The target is a DUF4913 domain-containing protein from Streptomyces.

Target sequence: MPTMSAEHPEDPEVQEEPAPPTQPEADGTDEDDQEAESKPQFILYLDGAEYVQQLRRLTLWVHHVLLPVYGSEVTSSTPWCTRWWEHAEAVVRLHGLWLAWGDLTGPGSDALGPATWHRDHLTSVMNTLRGTDGPFAGCKPGIHRKSDPFPIGEADPFAP

Starting minibinder sequence: MSAEERLLRDIRLILDDPPTIAEAFAAMRRLGMSFDEFADIADETFDAGGTPEEFVERVKRARQ

Here is the predicted structure of the unmutated complex.
């Protein structure tokens, strides 16, 4: 599941080697800054190019792994927005579900991992997203409705 | 290209050609490729402006 970070050319020696040379032109920065995580950061922390990369990967997974198996009929009581990526809550919840999927069902996981993923993560996320009070509730089959922004910082968000 | 324009382009590529993307997934499963490796190939392909057909071919070549 995790994306490999782009590798930077940091050698323990001075940077180049040609012929190898040698090295430091890559300077004396902290070599431990090359943390290559085996998992991507949670998408809520990302913006710009990293966000786009993770959303693209998530879109592949949602449409070709998740929905073909777990996508049930779309009704007014179980909505699903065809433009789900336009709903920030859906993006962050589905990304979390995808990360859990990698941990619990990927190579080397415990035999109980798949059952745990279904019970603890899949059911919770899909019930939330597909609930009548969830983020997709204002969307109809094939018709995305953009929600108004939450009124952060308005003087009286409850005024008539 | 802004992040939003890149997002729309990438989503369009994935969604406008579902049969070709489904073939890439079928190749992934047939070859025993992990989703992480599959997703890495997708990143390399689409970051370079490649097409779904190029993506399928890169997936197939990864095990040659």
């Amino acid at each position: 599941m995790p994306t490999m970070s782009a590798e930077h050319p940091e050698d323990p020696e001075v940077q180049e080697e040609p012929a190898p040379p040698t090295q430091p032109e890559a300077d004396g920065t902290d070599e431990d800054d090359q943390e290559a995580e085996s998992k991507p950061q949670f998408i809520l922390y990302l913006d710009g190019a990293e966000y786009v990369q993770q959303l693209r990967r998530l879109t592949l997974w949602v449409h070709h792994v998740l929905l073909p198996v777990y996508g049930s009929e779309v009704t007014s009581s179980t909505p699903w927005c065809t433009r789900w990526w336009e709903h920030a809550e859906a993006v962050v919840r589905l990304h979390g579900l995808w990360l859990a999927w990698g941990d619990l069902t990927g190579p080397g996981s415990d035999a109980l991992g798949p059952a745990t993923w279904h019970r603890d993560h899949l059911t919770s996320v899909m019930n939330t997203l597909r609930g009548t009070d969830g983020p997709f509730a204002g969307c109809k089959p094939g018709i995305h409705r953009k929600s108004d922004p939450f009124p952060i910082g308005e003087a009286d968000p409850f005024a008539p | 290209m802004s992040a939003e324009e890149r997002l729309l382009r990438d989503i369009r590529l994935i969604l406008d050609d579902p049969p070709t993307i489904a073939e890439a997934f079928a190749a992934m499963r047939r070859l025993g490729m992990s989703f992480d490796e599959f997703a890495d190939i997708a990143d390399e392909t689409f970051d370079a402006g490649g097409t779904p057909e190029e993506f399928v071919e890169r997936v197939k070549r990864a095990r040659q």

All structures and binding outcomes described here are computed predictions, and none has been measured in the laboratory.

## Step 1: D47K

Asp47, on helix 3 of the binder, forms a salt bridge with target Arg56, and D47K reverses its charge. The mutation produces far weaker predicted binding than the starting sequence, which remains the working design. The variant cannot be placed on the target with confidence. Lysine probably replaces an attraction to Arg56 with a repulsion.

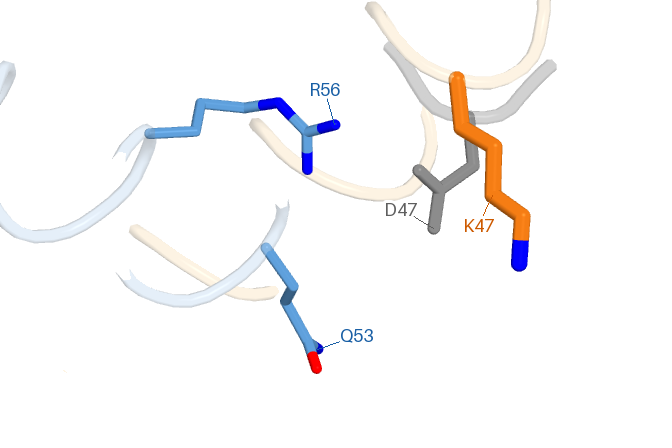
D47K is shown with the old side chain in gray, the new one in orange, and target Gln53 and Arg56 in blue. The close-ups each come from a single predicted structure, whose polar contacts are dashed; the discussion ignores those that don't recur across predictions.

## Step 2: L8E

The binder is changed by L8E on helix 1, where Leu8 has no stable contact with the target. What follows is an enhancement of predicted binding, and the mutation joins the working design. Glu8 forms a salt bridge with target Arg83. It also lies near the negatively charged target Glu86, but the attraction appears to outweigh that repulsion.

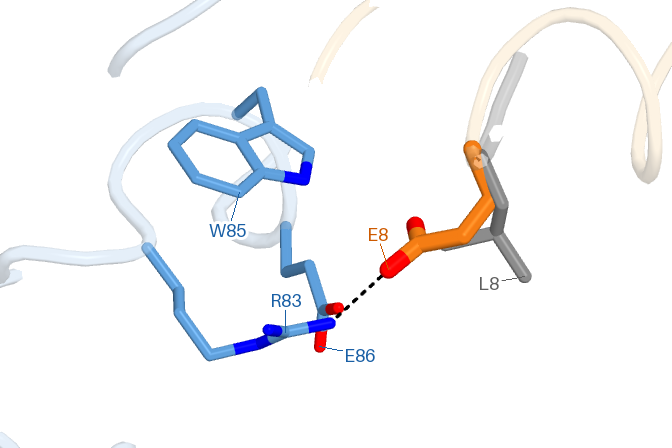
L8E is shown with target Arg83, Trp85 and Glu86.

## Step 3: E8K

E8K places a positive charge where binder Glu8 pairs with target Arg83 and neighbors target Glu86. On evaluation, the mutation hurts predicted binding, so Glu8 stays. Lys8 finds no lasting partner, not even Glu86. Together with the leucine result, this suggests that the position benefits from a negative charge near Arg83 and that polarity alone is insufficient.

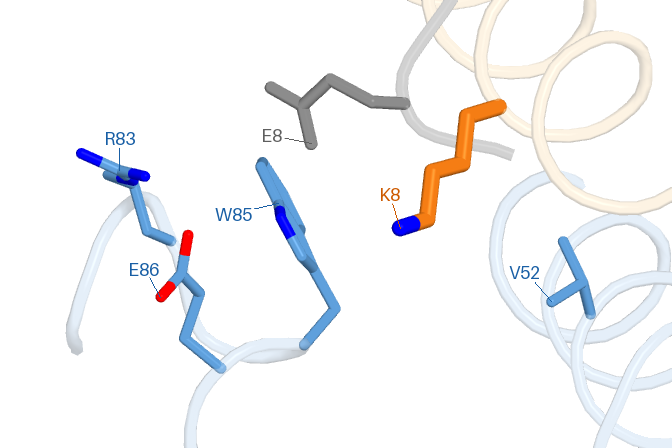
E8K is shown with target Val52, Arg83, Trp85 and Glu86.

## Step 4: I14V

Ile14, on binder helix 1, rests against target Leu60, and I14V shortens it by one carbon. For this variant, the predicted strength of binding shrinks, and Ile14 is retained. Val14 touches target Arg56, Thr59 and Leu60. Elsewhere, binder Asp47 gains a hydrogen bond to target Gln53, while binder Asp10 loses its packing against Arg56. These contacts do not readily explain the decline, although valine may fill the space beside Leu60 less well.

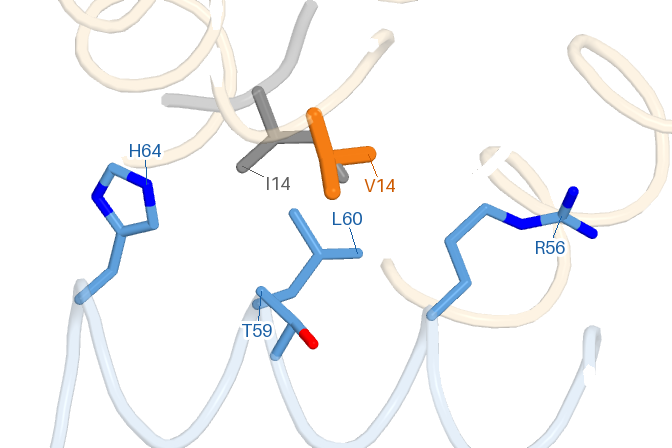
I14V is shown with target Arg56, Thr59, Leu60 and His64.

## Step 5: I21S

I21S puts a small polar residue on binder helix 2, where Ile21 lies against target His64. What it produces is much weaker predicted binding, and the working design is unchanged. No reliable bound arrangement emerges. Serine presumably lacks the nonpolar bulk needed to cover the histidine ring and seat this helix.

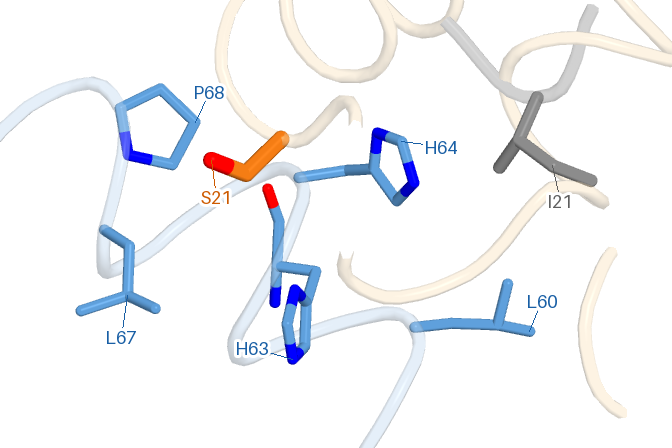
The I21S variant is laid onto the earlier design's pose, with target Leu60, His63, His64, Leu67 and Pro68.

## Step 6: F35Y

Phe35, on binder helix 3, sits among target Leu60, Trp61, Val65, Trp98 and Trp101. F35Y adds a hydroxyl to its ring. A severe impairment of predicted binding follows, so Phe35 is kept. The variant's position on the target is uncertain. A likely reason is that this hydrophobic site offers the hydroxyl too little room, or no hydrogen bond to repay its removal from water.

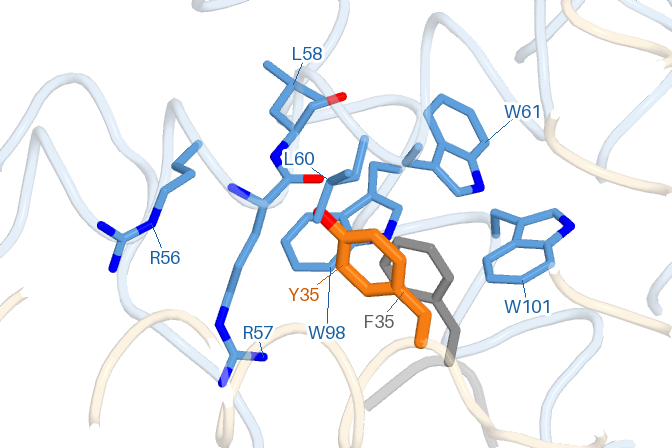
The F35Y variant is laid onto the earlier design's pose, with target residues including Leu60, Trp61, Trp98 and Trp101.

## Step 7: I14A

I14A reduces binder Ile14, the helix 1 residue against target Leu60, to a methyl side chain. When evaluated, it hurts predicted binding greatly and is not adopted. Ala14 only grazes Leu60. The order of isoleucine, then valine, then alanine follows side-chain size, suggesting that this position needs enough hydrophobic volume to meet the target closely.

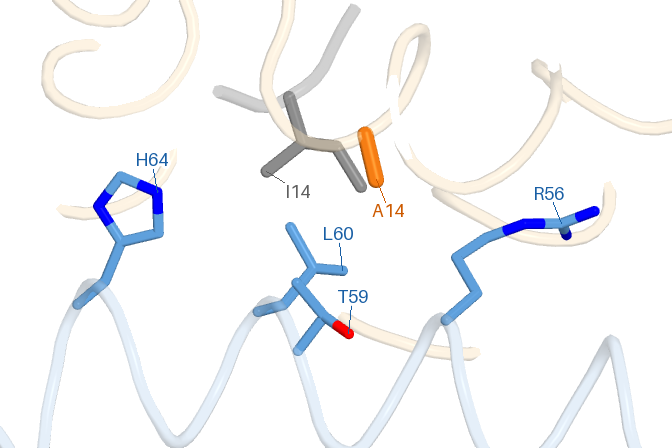
I14A is shown with target Arg56, Thr59, Leu60 and His64.

## Step 8: P19D

P19D replaces Pro19, which lies near the start of binder helix 2 and makes no consistent target contact. The predicted strength of binding grows, and the working design becomes L8E+P19D. Asp19 also stays clear of the target, but binder Phe25 gains contact with target Leu60 as binder Phe35 loses it. The benefit is probably indirect. Aspartate often stabilizes the first turn of a helix, and it may adjust how this one sits.

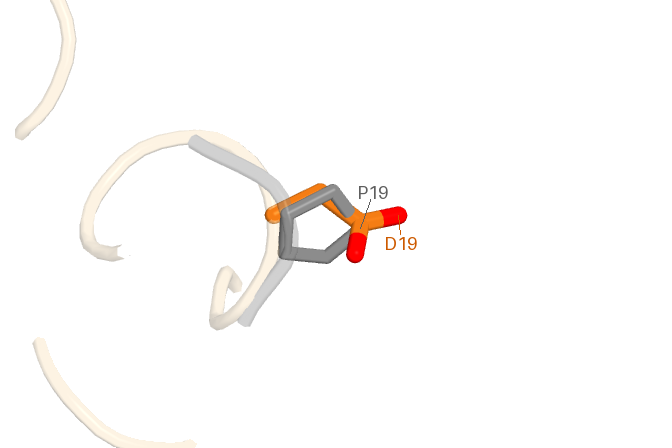
P19D is shown, with no target residue close enough to be drawn.

## Step 9: F25L

Phe25, on binder helix 2, contacts target Leu60, His64 and Val65. F25L exchanges its ring for a smaller branched side chain. The result is weaker predicted binding, and Phe25 remains. Leu25 reaches only His64. Binder Phe35 picks up Leu60 and Val65, and binder Asp43 settles against target Arg57, but these shifts apparently cannot replace the broad coverage of the aromatic ring.

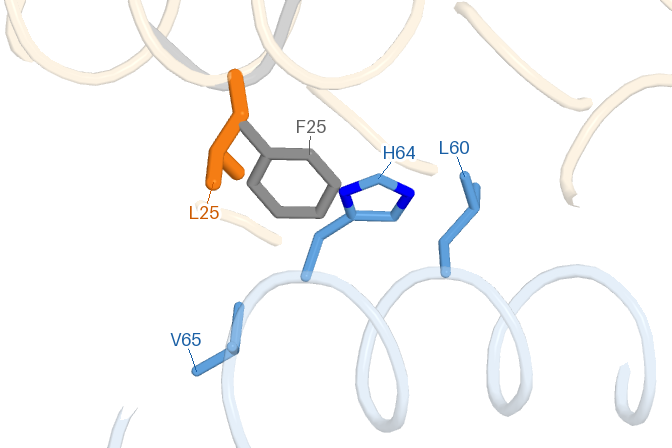
F25L is shown with target Leu60, His64 and Val65.

## Step 10: D40S

The binder is changed by D40S on helix 3, where Asp40 forms a salt bridge with target Arg57. Essentially no net effect on predicted binding follows, and the working design keeps Asp40. Ser40 makes a hydrogen bond to the same arginine. A neutral polar partner seems sufficient here, perhaps because binder Asp43 also supplies negative charge near Arg57.

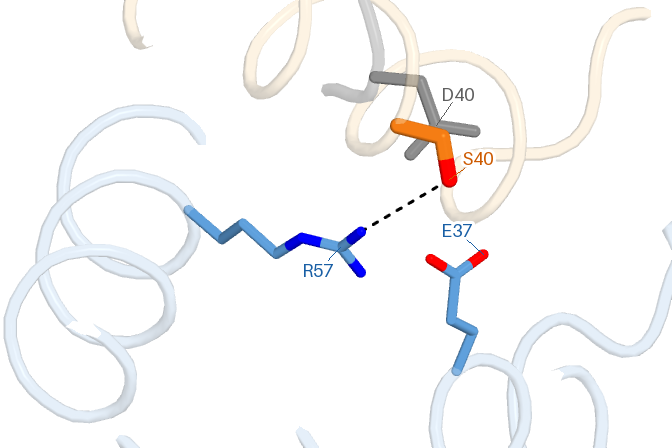
D40S is shown with target Glu37 and Arg57.

## Step 11: A39L

A39L enlarges Ala39, which touches target Arg57 from binder helix 3. Evaluation shows that it helps predicted binding, and the working design becomes L8E+P19D+A39L. Leu39 keeps the Arg57 contact and extends to target Trp98. The longer side chain probably buries more of the tryptophan surface, widening the hydrophobic patch around binder Phe35, one helical turn away.

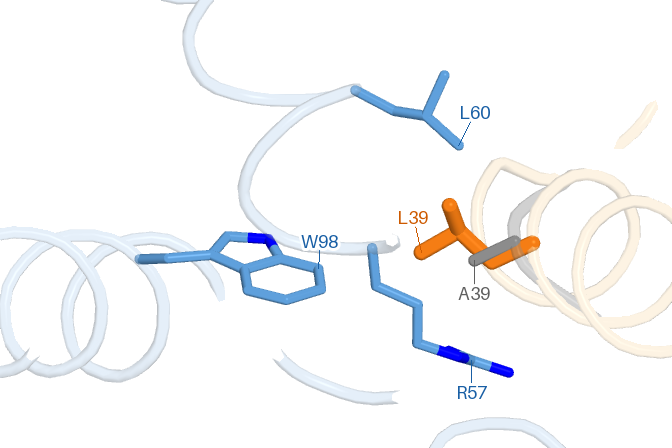
A39L is shown with target Arg57, Leu60 and Trp98.

## Step 12: K60R

K60R exchanges one basic residue for another on binder helix 4, where Lys60 has no persistent target contact. Predicted binding holds at about the same strength, and the mutation is not carried forward. Binder Arg60 does not engage the target either, as is plausible for a conservative change outside the interface.

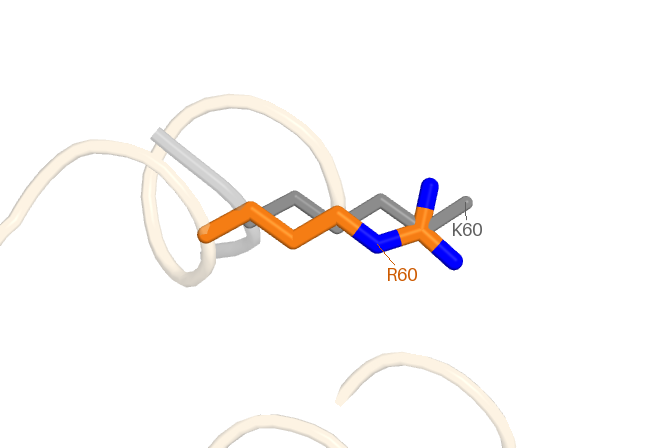
K60R is shown, with no target residue near enough to appear.

## Step 13: F46E

Phe46, on binder helix 3, lies against target Arg56, and F46E replaces its ring with an acidic side chain. This produces far weaker predicted binding, so Phe46 stays. The variant has no dependable placement on the target. Although glutamate could in principle pair with arginine, the site appears to need the ring, perhaps for a cation–π interaction or to support the binder's own fold. Another acid beside binder Asp43 and Asp47 may also crowd like charges together.

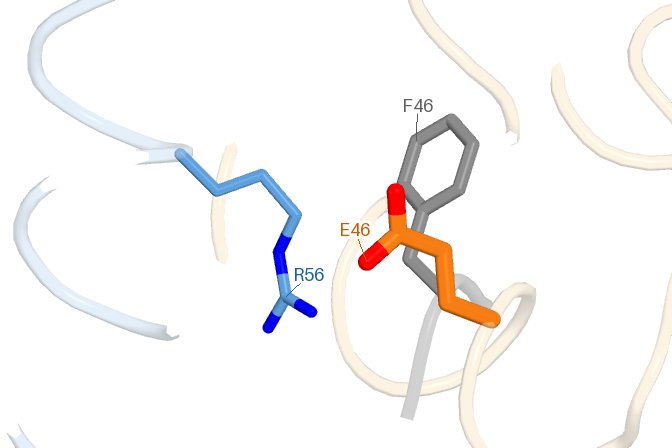
The F46E variant is laid onto the earlier design's pose, with target Arg56.

## Step 14: I11V

The binder is changed by I11V, which trims the helix 1 residue Ile11 where it meets target Trp85. No appreciable change in predicted binding follows, and Ile11 is retained. Val11 still reaches Trp85, which likely explains the tolerance. The same substitution is costly at position 14, so the value of a single carbon depends on its surroundings.

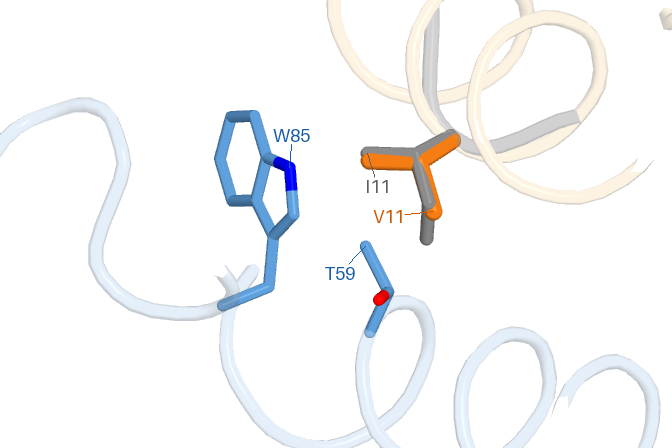
I11V is shown with target Trp85, with the old binder laid onto the new pose.

## Step 15: G50K

G50K adds a long, positively charged side chain at Gly50, a binder loop residue without a regular target contact. On evaluation, it neither helps nor hurts predicted binding noticeably, and the working design keeps glycine. Lys50 gains no stable partner on the target, suggesting that this loop position has little part in recognition.

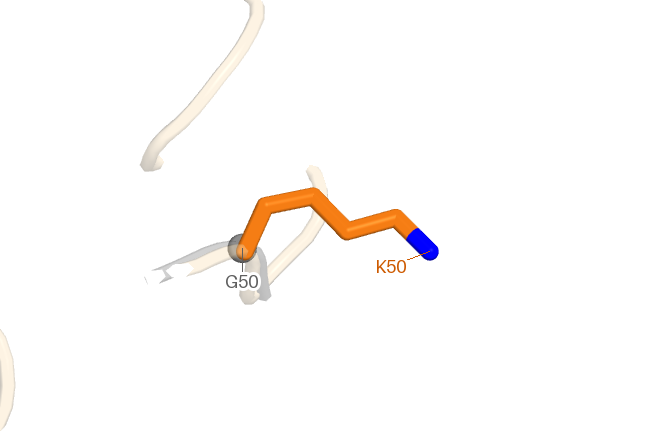
G50K is shown, with no target residue within drawing range.

## Step 16: L15V

L15V shortens Leu15, which contacts target His63 and Trp85 from binder helix 1. For this variant, predicted binding persists at roughly its previous strength, and Leu15 stays. Val15 preserves those contacts, while binder Ile11 newly touches target Arg56 and binder Leu39 touches target Leu60. The interface seems to absorb the smaller residue through modest repacking.

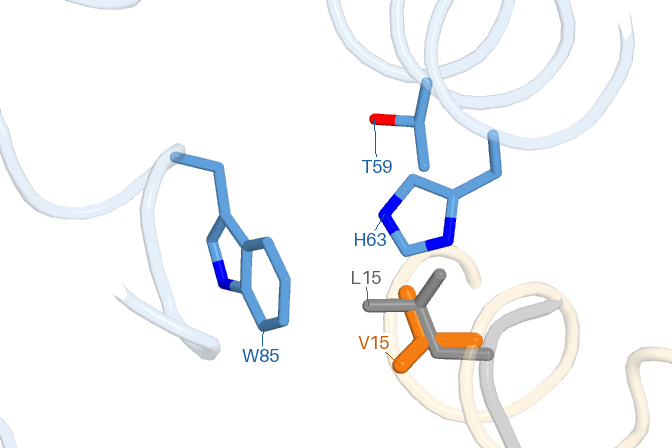
L15V is shown with target Thr59, His63 and Trp85, with the old binder laid onto the new pose.

## Step 17: M28R

M28R introduces a positive charge on binder helix 2, where Met28 makes no sustained target contact. It produces essentially unaltered predicted binding and is not adopted. Arg28 likewise forms no lasting interaction with the target, which probably accounts for the lack of effect.

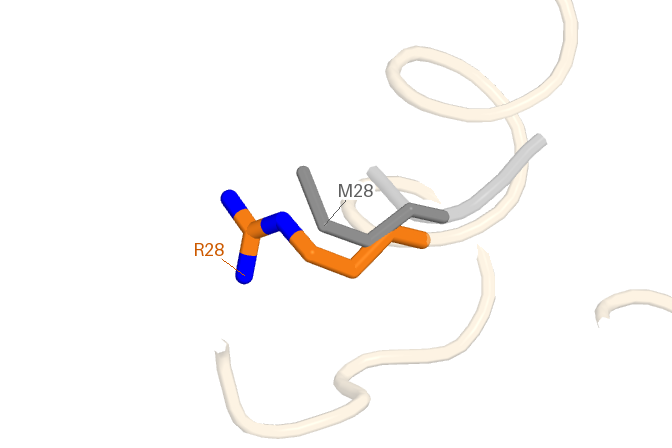
M28R is shown, with no target residue close enough to be included.

## The final design

The best design overall is L8E+P19D+A39L. It is predicted to bind far better than the starting design, and its interface is modelled with confidence.

Final sequence: MSAEERLERDIRLILDDPDTIAEAFAAMRRLGMSFDEFLDIADETFDAGGTPEEFVERVKRARQ

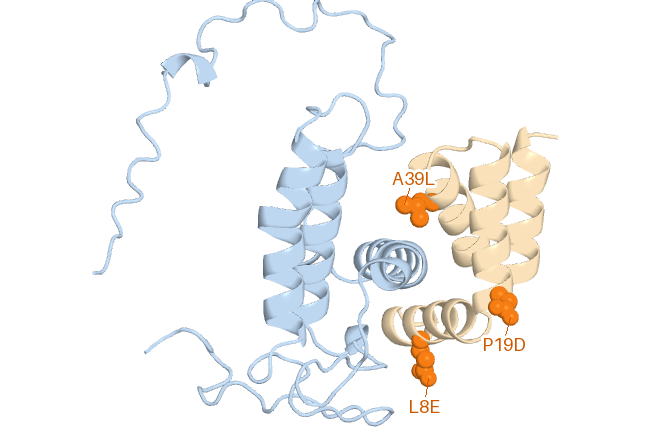
The whole final complex is shown with the target in pale blue, the binder in pale orange, and the side chains of L8E+P19D+A39L as orange spheres.

## What the target wants

The predictions favor close hydrophobic coverage of the target surface around Leu60, His64, Trp61 and Trp98. On the binder, this means isoleucine at positions 14 and 21, phenylalanine at 25 and 35, and leucine in preference to alanine at 39. Binder positions 11 and 15 meet target Trp85 and are more forgiving, each accepting valine.

Beside this patch, the predictions favor acidic and aromatic partners for the target's arginines. Target Arg56 pairs with binder Asp10, Asp43 and Asp47 and lies against binder Phe46, although Asp10 and Asp43 are not tested by mutation. Target Arg57 pairs with binder Asp43 and accepts either aspartate or serine at position 40. Glutamate is preferred at binder position 8, but its salt bridge to target Arg83 is absent from the final model, so that explanation remains tentative. Aspartate at binder position 19 appears to help indirectly, while the mutations tried at 28, 50 and 60 make little difference.

The changes to avoid in the binder, according to the predictions, are lysine at position 8 or 47, smaller side chains at 14 or 25, a small polar residue at 21, a hydroxyl on the ring at 35, and an acid in place of the ring at 46.